Student: The target is a STAS domain-containing protein from Anoxybacillus.

Target sequence: MIDIVTCDDKIVVSFQQDINFETSRVMEETIQSQPWDTSHLQIDLSAVRFIDSSGVRLLISWLYPLKDRMRIEMTGVSAPIKHILSICQLDQFVDIK

Starting minibinder: SRAAVKAARHELKHLREAVVLTQRILRDAQREGNKKDAKWARDLVKLFKGAARGVEKFLRENS

Folding the sequences together gives this model.
């Protein structure tokens, strides 16, 4: 569901499914089990076609506490997903590519 | 439809949870004097509350 790879000072998180009410609880459990001790967090959304309000809540609850501790980047973001994230103002502290 | 009403009830619950989360962020930012984060959080509270009101309207009209 989520793949996590740690290399030196970078953690790469790859979401393998849409981030919605069906998946977000399990994803949140995995996220909460990690220390997120890095200077660079890269989030690969290339497999994500849809994010609902549960998914947005998950991303906010995860990434807001990290925003002043590390560089946060999202990659593989489709135009519809980028639009949703911009409406929710996540691009203020996440570099969405 | 019944399926659309069921989906709307789930969405409303999650929008309300997003309101609670962003209200907590707002209170923390205000306590810390972080005006930029407070503005950001305040805008999100408004966004999620507005979305929740839209879903509530749909439910009143279709329930």
């Amino acid at each position: 569901m989520i793949d996590i790879v740690t290399c030196d000072d970078k953690i790469v998180v790859s979401f393998q499914q849409d981030i919605n009410f069906e998946t977000s609880r399990v994803m949140e459990e995995t996220i909460q089990s990690q220390p997120w001790d890095t200077s660079h967090l890269q989030i690969d959304l290339s497999a994500v076609r849809f994010i609902d309000s549960s998914g947005v809540r998950l991303l906010i609850s995860w990434l807001y506490p990290l925003k002043d501790r590390m560089r946060i980047e999202m990659t593989g973001v489709s135009a519809p997903i980028k639009h949703i994230l911009s409406i929710c103002q996540l691009d203020q502290f996440v570099d969405i590519k | 439809s019944r399926a659309a009403v069921k989906a709307a009830r789930h969405e409303l619950k999650h929008l309300r949870e997003a309101v609670v989360l962003t209200q907590r962020i707002l209170r923390d930012a205000q306590r810390e004097g972080n005006k930029k984060d407070a503005k950001w959080a305040r805008d999100l509270v408004k966004l999620f509350k507005g979305a929740a009101r839209g879903v509530e309207k749909f439910l009143r009209e279709n329930s």

Every structure and outcome here reflects a computed prediction, not a laboratory measurement.

How does D37->E alter the way the binder recognises the target?

Tutor: Predicted recognition worsens, so the start remains our reference, the best design so far. D37, on the binder's second helix, hydrogen-bonds to target Y64 and forms a salt bridge with target K67. Glutamate keeps the charge but adds a carbon, which may spoil the spacing. The variant has no reliable placement, so its contacts are unknown.

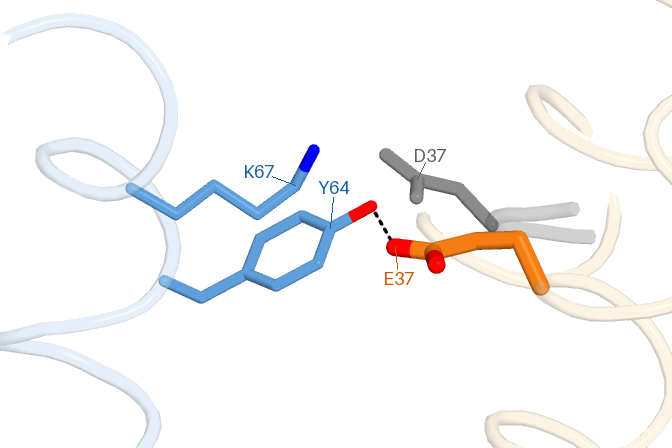
D37->E beside target Y64 and K67, with the old side chain gray, the new one orange and target residues blue. Dashes in these pictures mark polar contacts in a single prediction; the text goes by what most predictions agree on, which may be fewer bonds.

Student: Assess whether D37->P damages binding.

Tutor: It does; predicted binding suffers badly, and no dependable binding arrangement emerges. Proline cannot reproduce aspartate's polar contacts with target Y64 and K67. It also lacks a backbone amide hydrogen, so it may disturb the second helix.

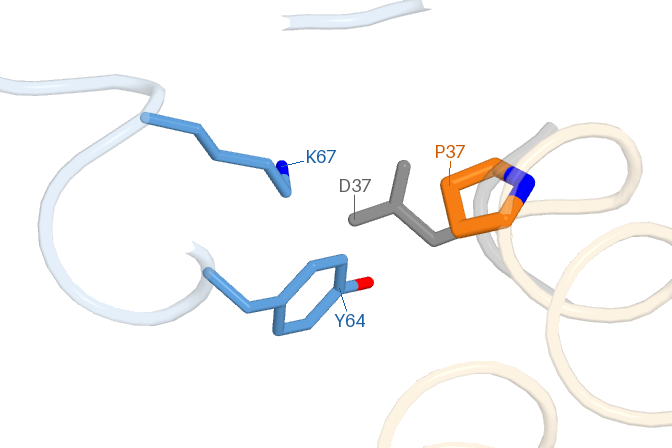
D37->P with target Y64 and K67.

Student: Does binding rise after E11->R?

Tutor: No, it is predicted to fall. E11, on the binder's first helix, only grazes target S53. Arginine is longer and reverses the charge, but the variant's position is uncertain, and that faint contact doesn't explain the loss.

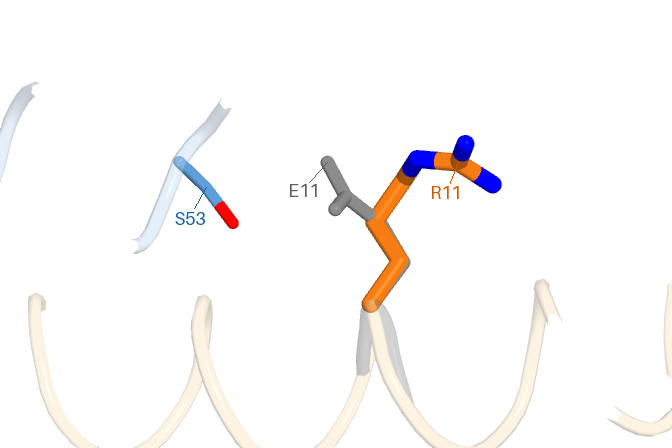
E11->R near target S53, with the variant laid onto the reference's pose.

Student: Could L21->M boost binding?

Tutor: No, it is expected to reduce it. L21, on the binder's first helix, rests against target R57, I60 and S61. Methionine is also hydrophobic, but unbranched and more flexible. Leucine's shape may fit better, though the variant cannot be placed well enough to tell.

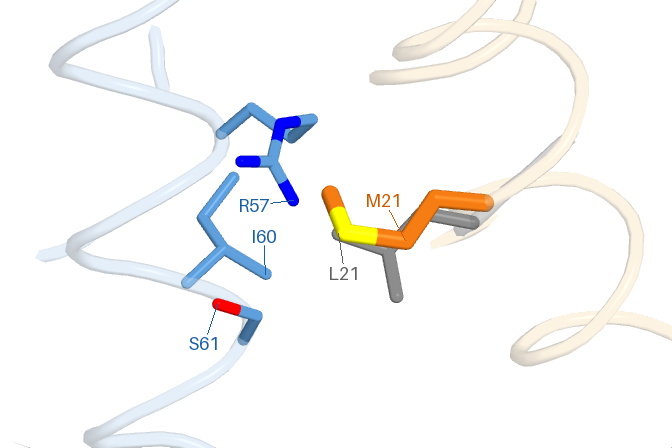
L21->M with target R57, I60 and S61.

Student: Does A18->R weaken binding?

Tutor: Yes, sharply, in the prediction. The binder's small A18, on the first helix, lightly touches target R57. The new contacts are unresolved, but a long, positive side chain beside another arginine could bring both crowding and repulsion.

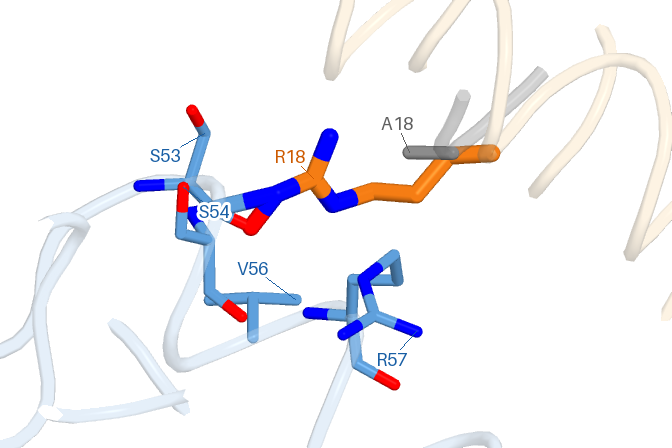
A18->R with target S53, S54, V56 and R57.

Student: What does W40->L do to recognition?

Tutor: Modelled recognition becomes much worse. W40, on the binder's second helix, lies against target Y64, Q89, Q92 and F93 and hydrogen-bonds to the backbone of Q89. Leucine has neither the broad ring nor its hydrogen-bond donor, which may be why no convincing complex emerges.

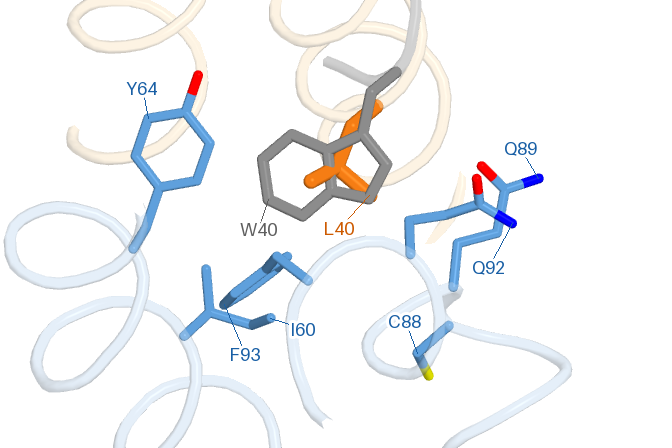
W40->L with target I60, Y64, C88, Q89, Q92 and F93.

Student: Assess whether L15->H/I25->F damages binding.

Tutor: It does; computed binding suffers greatly. On the binder's first helix, L15 meets target S53 and I25 meets target Y64. Histidine adds polarity and phenylalanine adds bulk. With both changed and no trustworthy placement, neither can be singled out.

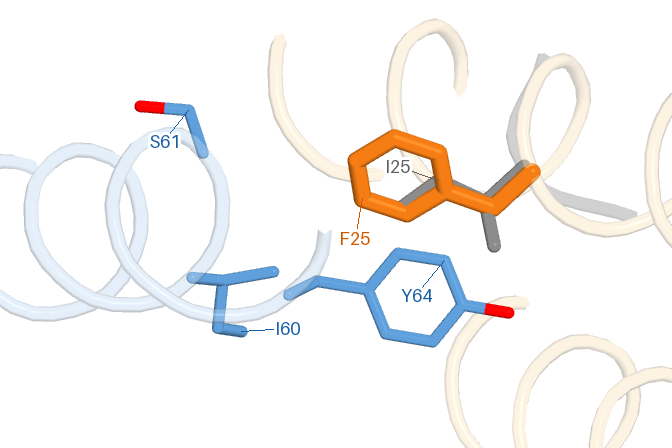
I25->F with target I60, S61 and Y64.

Student: Determine whether binding rises after K13->F/L44->M.

Tutor: Yes, predicted binding rises substantially, and this variant becomes the reference. On the binder's second helix, L44 touches target C88, while M44 reaches Q89 too, perhaps because its flexible chain follows the surface. Binder position 13, on the first helix, has no steady target contact before or after.

Elsewhere, binder H10 gains contact with target F21 and binder W40 with target I60, while binder E11 comes near the similarly charged target D52. The contacts hint at methionine, but neither swap is tested alone.

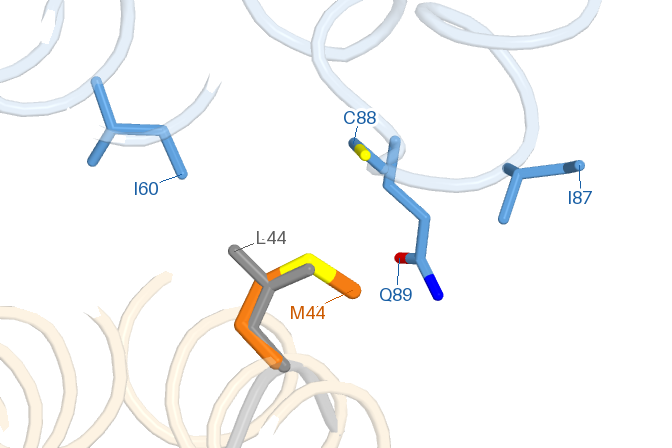
L44->M with target I60, I87, C88 and Q89.

Student: Could A18->L strengthen the binder's hold?

Tutor: Yes, it is predicted to, and the swap joins the reference. Alanine reaches only target R57, whereas leucine lies against S53, V56 and R57. Binder E11 and W40 also gain hydrogen bonds to the target backbone, at S53 and C88 respectively, and binder F48 replaces L47 against target C88. Position 18 apparently has room for a moderately sized nonpolar side chain, despite the arginine result.

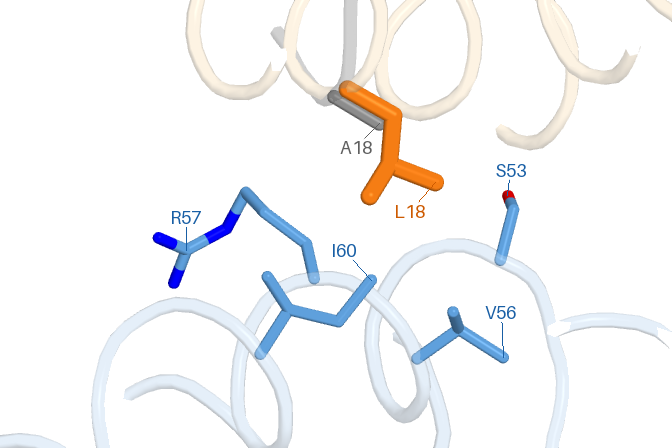
A18->L with target S53, V56, R57 and I60.

Student: Does H14->I/L18->E weaken binding?

Tutor: Yes, the predicted loss is large. H14, on the binder's first helix, contacts target S53 and S54; isoleucine keeps only S53. Binder E18 touches target R57 and hydrogen-bonds to its backbone, but gives up leucine's contacts with S53 and V56. Binder E11 also loses hydrogen bonds to target S53. Putting a charge where leucine fits is a plausible cost, though isoleucine may contribute.

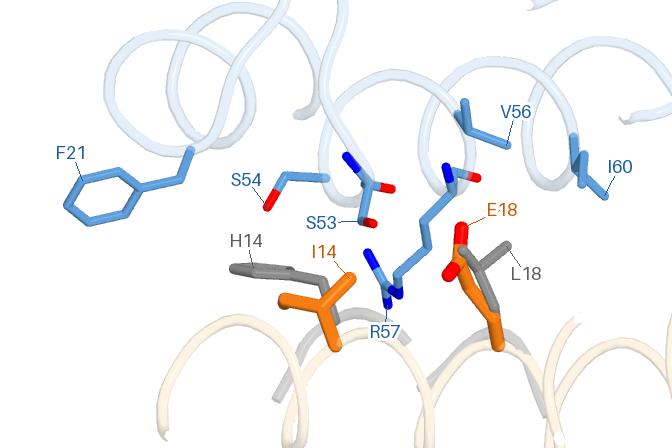
H14->I/L18->E with target F21, S53, S54, V56, R57 and I60.

Student: How does L21->K change recognition?

Tutor: Predicted recognition deteriorates severely. In the reference, binder L21 sits against target I60 and S61. Lysine would bring a positive charge to that partly hydrophobic patch, near target R57. No firm placement confirms this, but both replacements at this position suggest a preference for leucine.

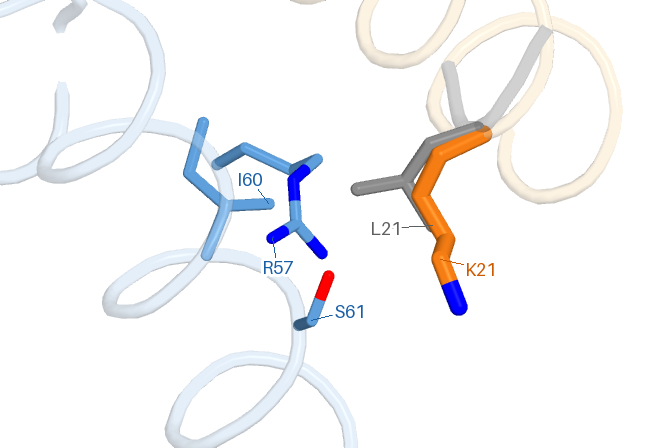
L21->K with target R57, I60 and S61.

Student: Assess whether E11->D/L18->E harms binding.

Tutor: It does; modelled binding suffers heavily, and the arrangement of the complex is uncertain. Binder E11 hydrogen-bonds to target S53, and the shorter aspartate may not reach as well. Glutamate again replaces the leucine covering target S53, V56 and R57. Both variants with L18->E fare badly, which casts suspicion on it without isolating it.

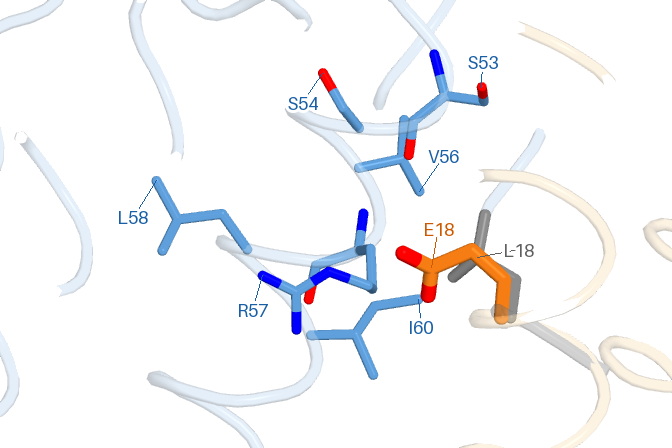
L18->E near target S53, S54, V56, R57, L58 and I60, with the variant laid onto the reference's pose.

Student: Does binding rise with H10->M?

Tutor: No, it stays about flat in the prediction, so the reference keeps H10. Histidine and methionine both lean on target F21 from the binder's first helix, and either seems adequate for that contact.

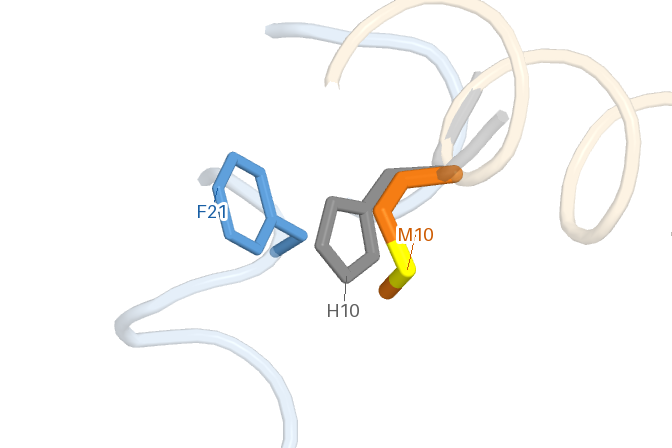
H10->M with target F21.

Student: Could H14->G boost binding?

Tutor: Yes, predicted binding improves, making this the new reference. Glycine only brushes target S53 and S54, where histidine sits against both. However, binder F13 now meets target F21, and the backbone of binder L15 hydrogen-bonds to target S53, although binder F48 loses target V56. Removing the side chain may let the first helix settle more favorably, outweighing glycine's usual cost to helix stability.

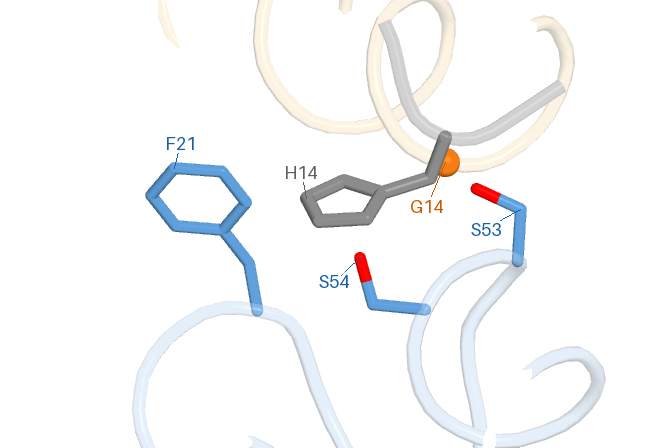
H14->G with target F21, S53 and S54.

Student: Does H10->N/D37->N weaken binding?

Tutor: No, predicted binding looks about the same, and the reference stands. Binder N10 still touches target F21. Binder N37 hydrogen-bonds to target Y64 and K67, giving up the salt bridge and the packing against Y64, but also removing a negative charge near target D68. Those effects may cancel. Asparagine is close to aspartate in size, so length and hydrogen bonding may matter more here than charge.

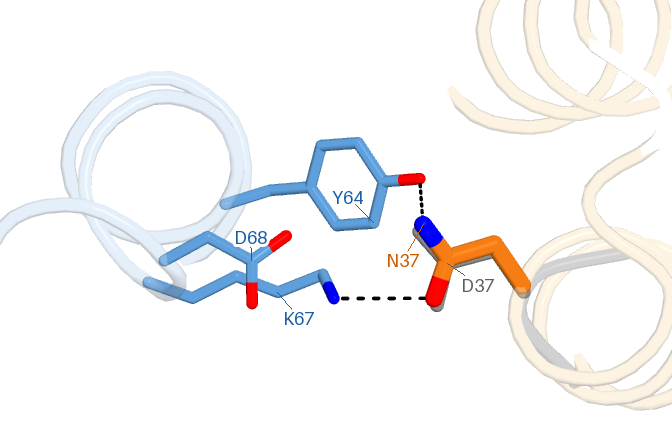
D37->N with target Y64, K67 and D68.

Student: How does L18->V/K36->Q affect recognition?

Tutor: Computed recognition is essentially unchanged, and neither swap is kept. Valine retains target R57 but loses S53 and V56. Meanwhile, binder L21 picks up target R57 and binder F48 regains target V56, possibly compensating. On the binder's second helix, K36 only skims target Q92, and glutamine makes no lasting contact.

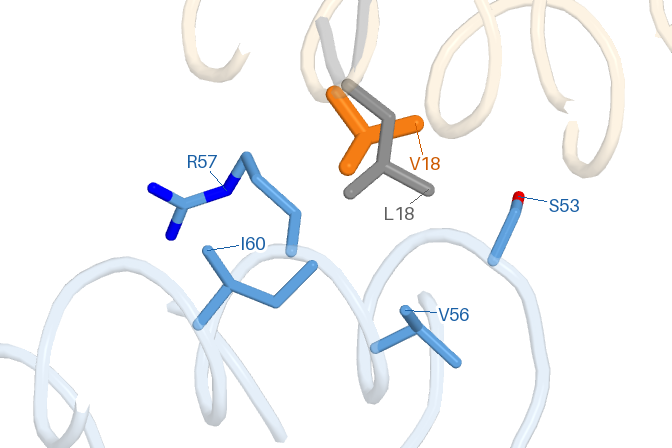
L18->V with target S53, V56, R57 and I60.

Student: Assess whether H10->R/R31->K damages binding.

Tutor: It doesn't; predicted binding is stable, and the reference stays. Binder R10 keeps the contact with target F21 and adds a salt bridge to target E22, while binder E17 forms another with target R57. Binder position 31, on the first helix, has no steady contact either way. The added bridges bring no clear benefit, perhaps because water competes for those charges.

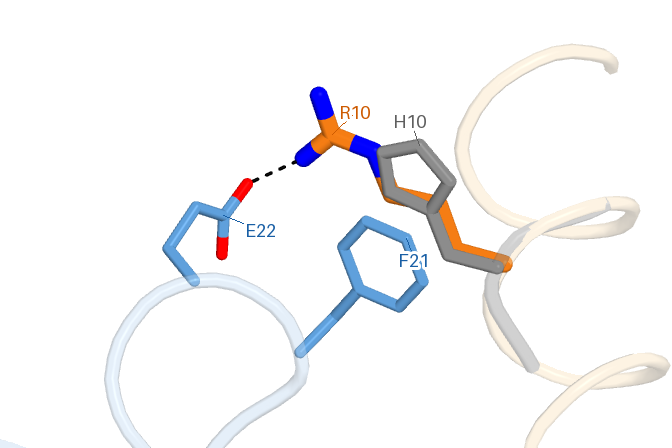
H10->R with target F21 and E22.

Student: Determine whether binding rises after M44->H.

Tutor: No, it is predicted to fall. Histidine keeps methionine's contacts with target C88 and Q89 and adds a hydrogen bond to the backbone of C88. But binder W40 loses its packing against target Q89, and binder L47 loses target I87. The rigid, polar ring may disturb its neighbours more than the new bond repays.

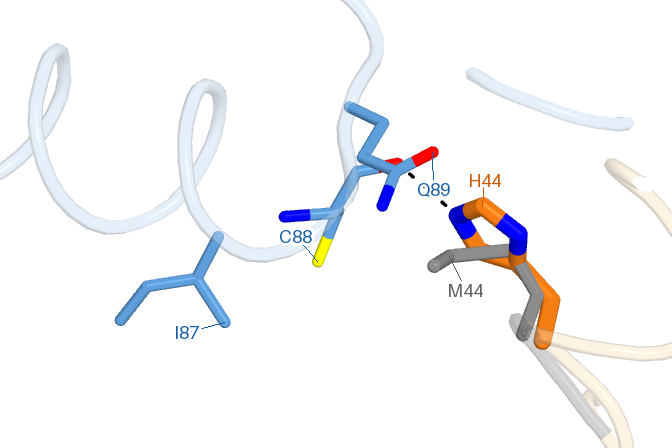
M44->H with target I87, C88 and Q89.

Student: Could H10->Y/G14->E boost binding?

Tutor: No, it is expected to reduce it. Binder Y10 still meets target F21. Binder E14 contacts target S53 and S54, hydrogen-bonds to S54 and forms a salt bridge with target R57, and binder F48 regains target V56. Yet binder E11 loses hydrogen bonds to target S53. A larger residue at position 14 may shift the helix unfavorably, though tyrosine's share cannot be separated.

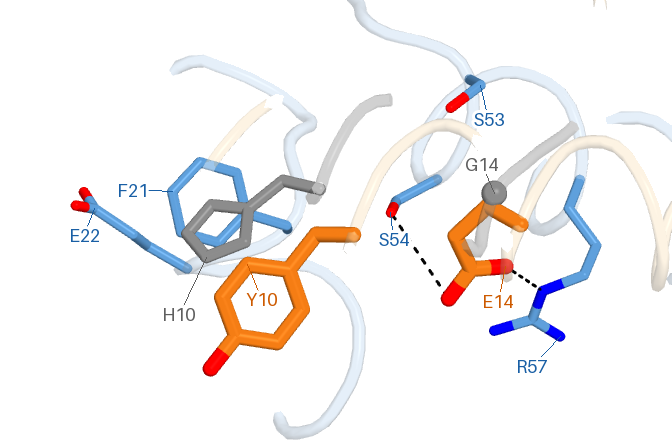
H10->Y/G14->E with target F21, E22, S53, S54 and R57.

Student: Which design ranks best overall?

Tutor: The one carrying K13->F/H14->G/A18->L/L44->M. Its predicted binding is far better than the start's, and its interface is modelled with confidence.

Its sequence: SRAAVKAARHELFGLRELVVLTQRILRDAQREGNKKDAKWARDMVKLFKGAARGVEKFLRENS

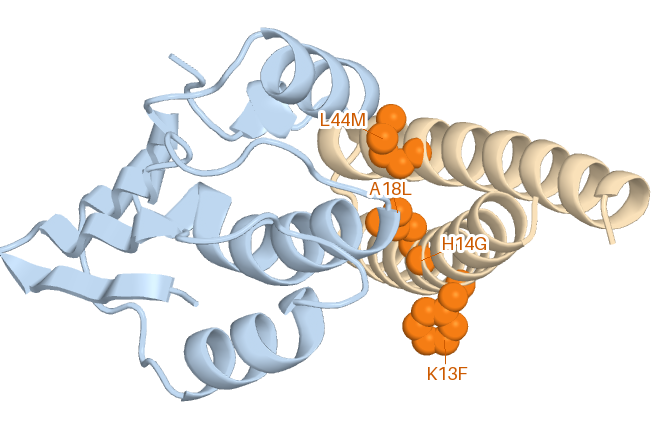
The whole final complex, with the target pale blue, the binder pale orange and side chains that differ from the start as orange spheres.

Student: What does this target want from a binder?

Tutor: The predictions favor close, largely nonpolar packing from both helices. On the binder's first helix, that means leucine at 18 against target S53, V56 and R57, with valine tolerated in a paired swap, and leucine at 21 against target I60 and S61. Glycine is preferred at 14, with binder E11 and L15 hydrogen-bonding to target S53. Binder F13 and position 10 meet target F21, and position 10 accepts varied side chains.

On the second helix, they favor tryptophan at 40 across target I60, Y64, Q89 and F93, methionine at 44 beside target C88 and Q89, and a short hydrogen-bonding residue at 37, aspartate or asparagine, facing target Y64 and K67.

They disfavor charge at binder positions 18 and 21, methionine at 21, arginine at 11, glutamate or proline at 37, leucine at 40 and histidine at 44. An extra hydrogen bond or salt bridge does not by itself promise better predicted binding, especially when neighbouring contacts are lost.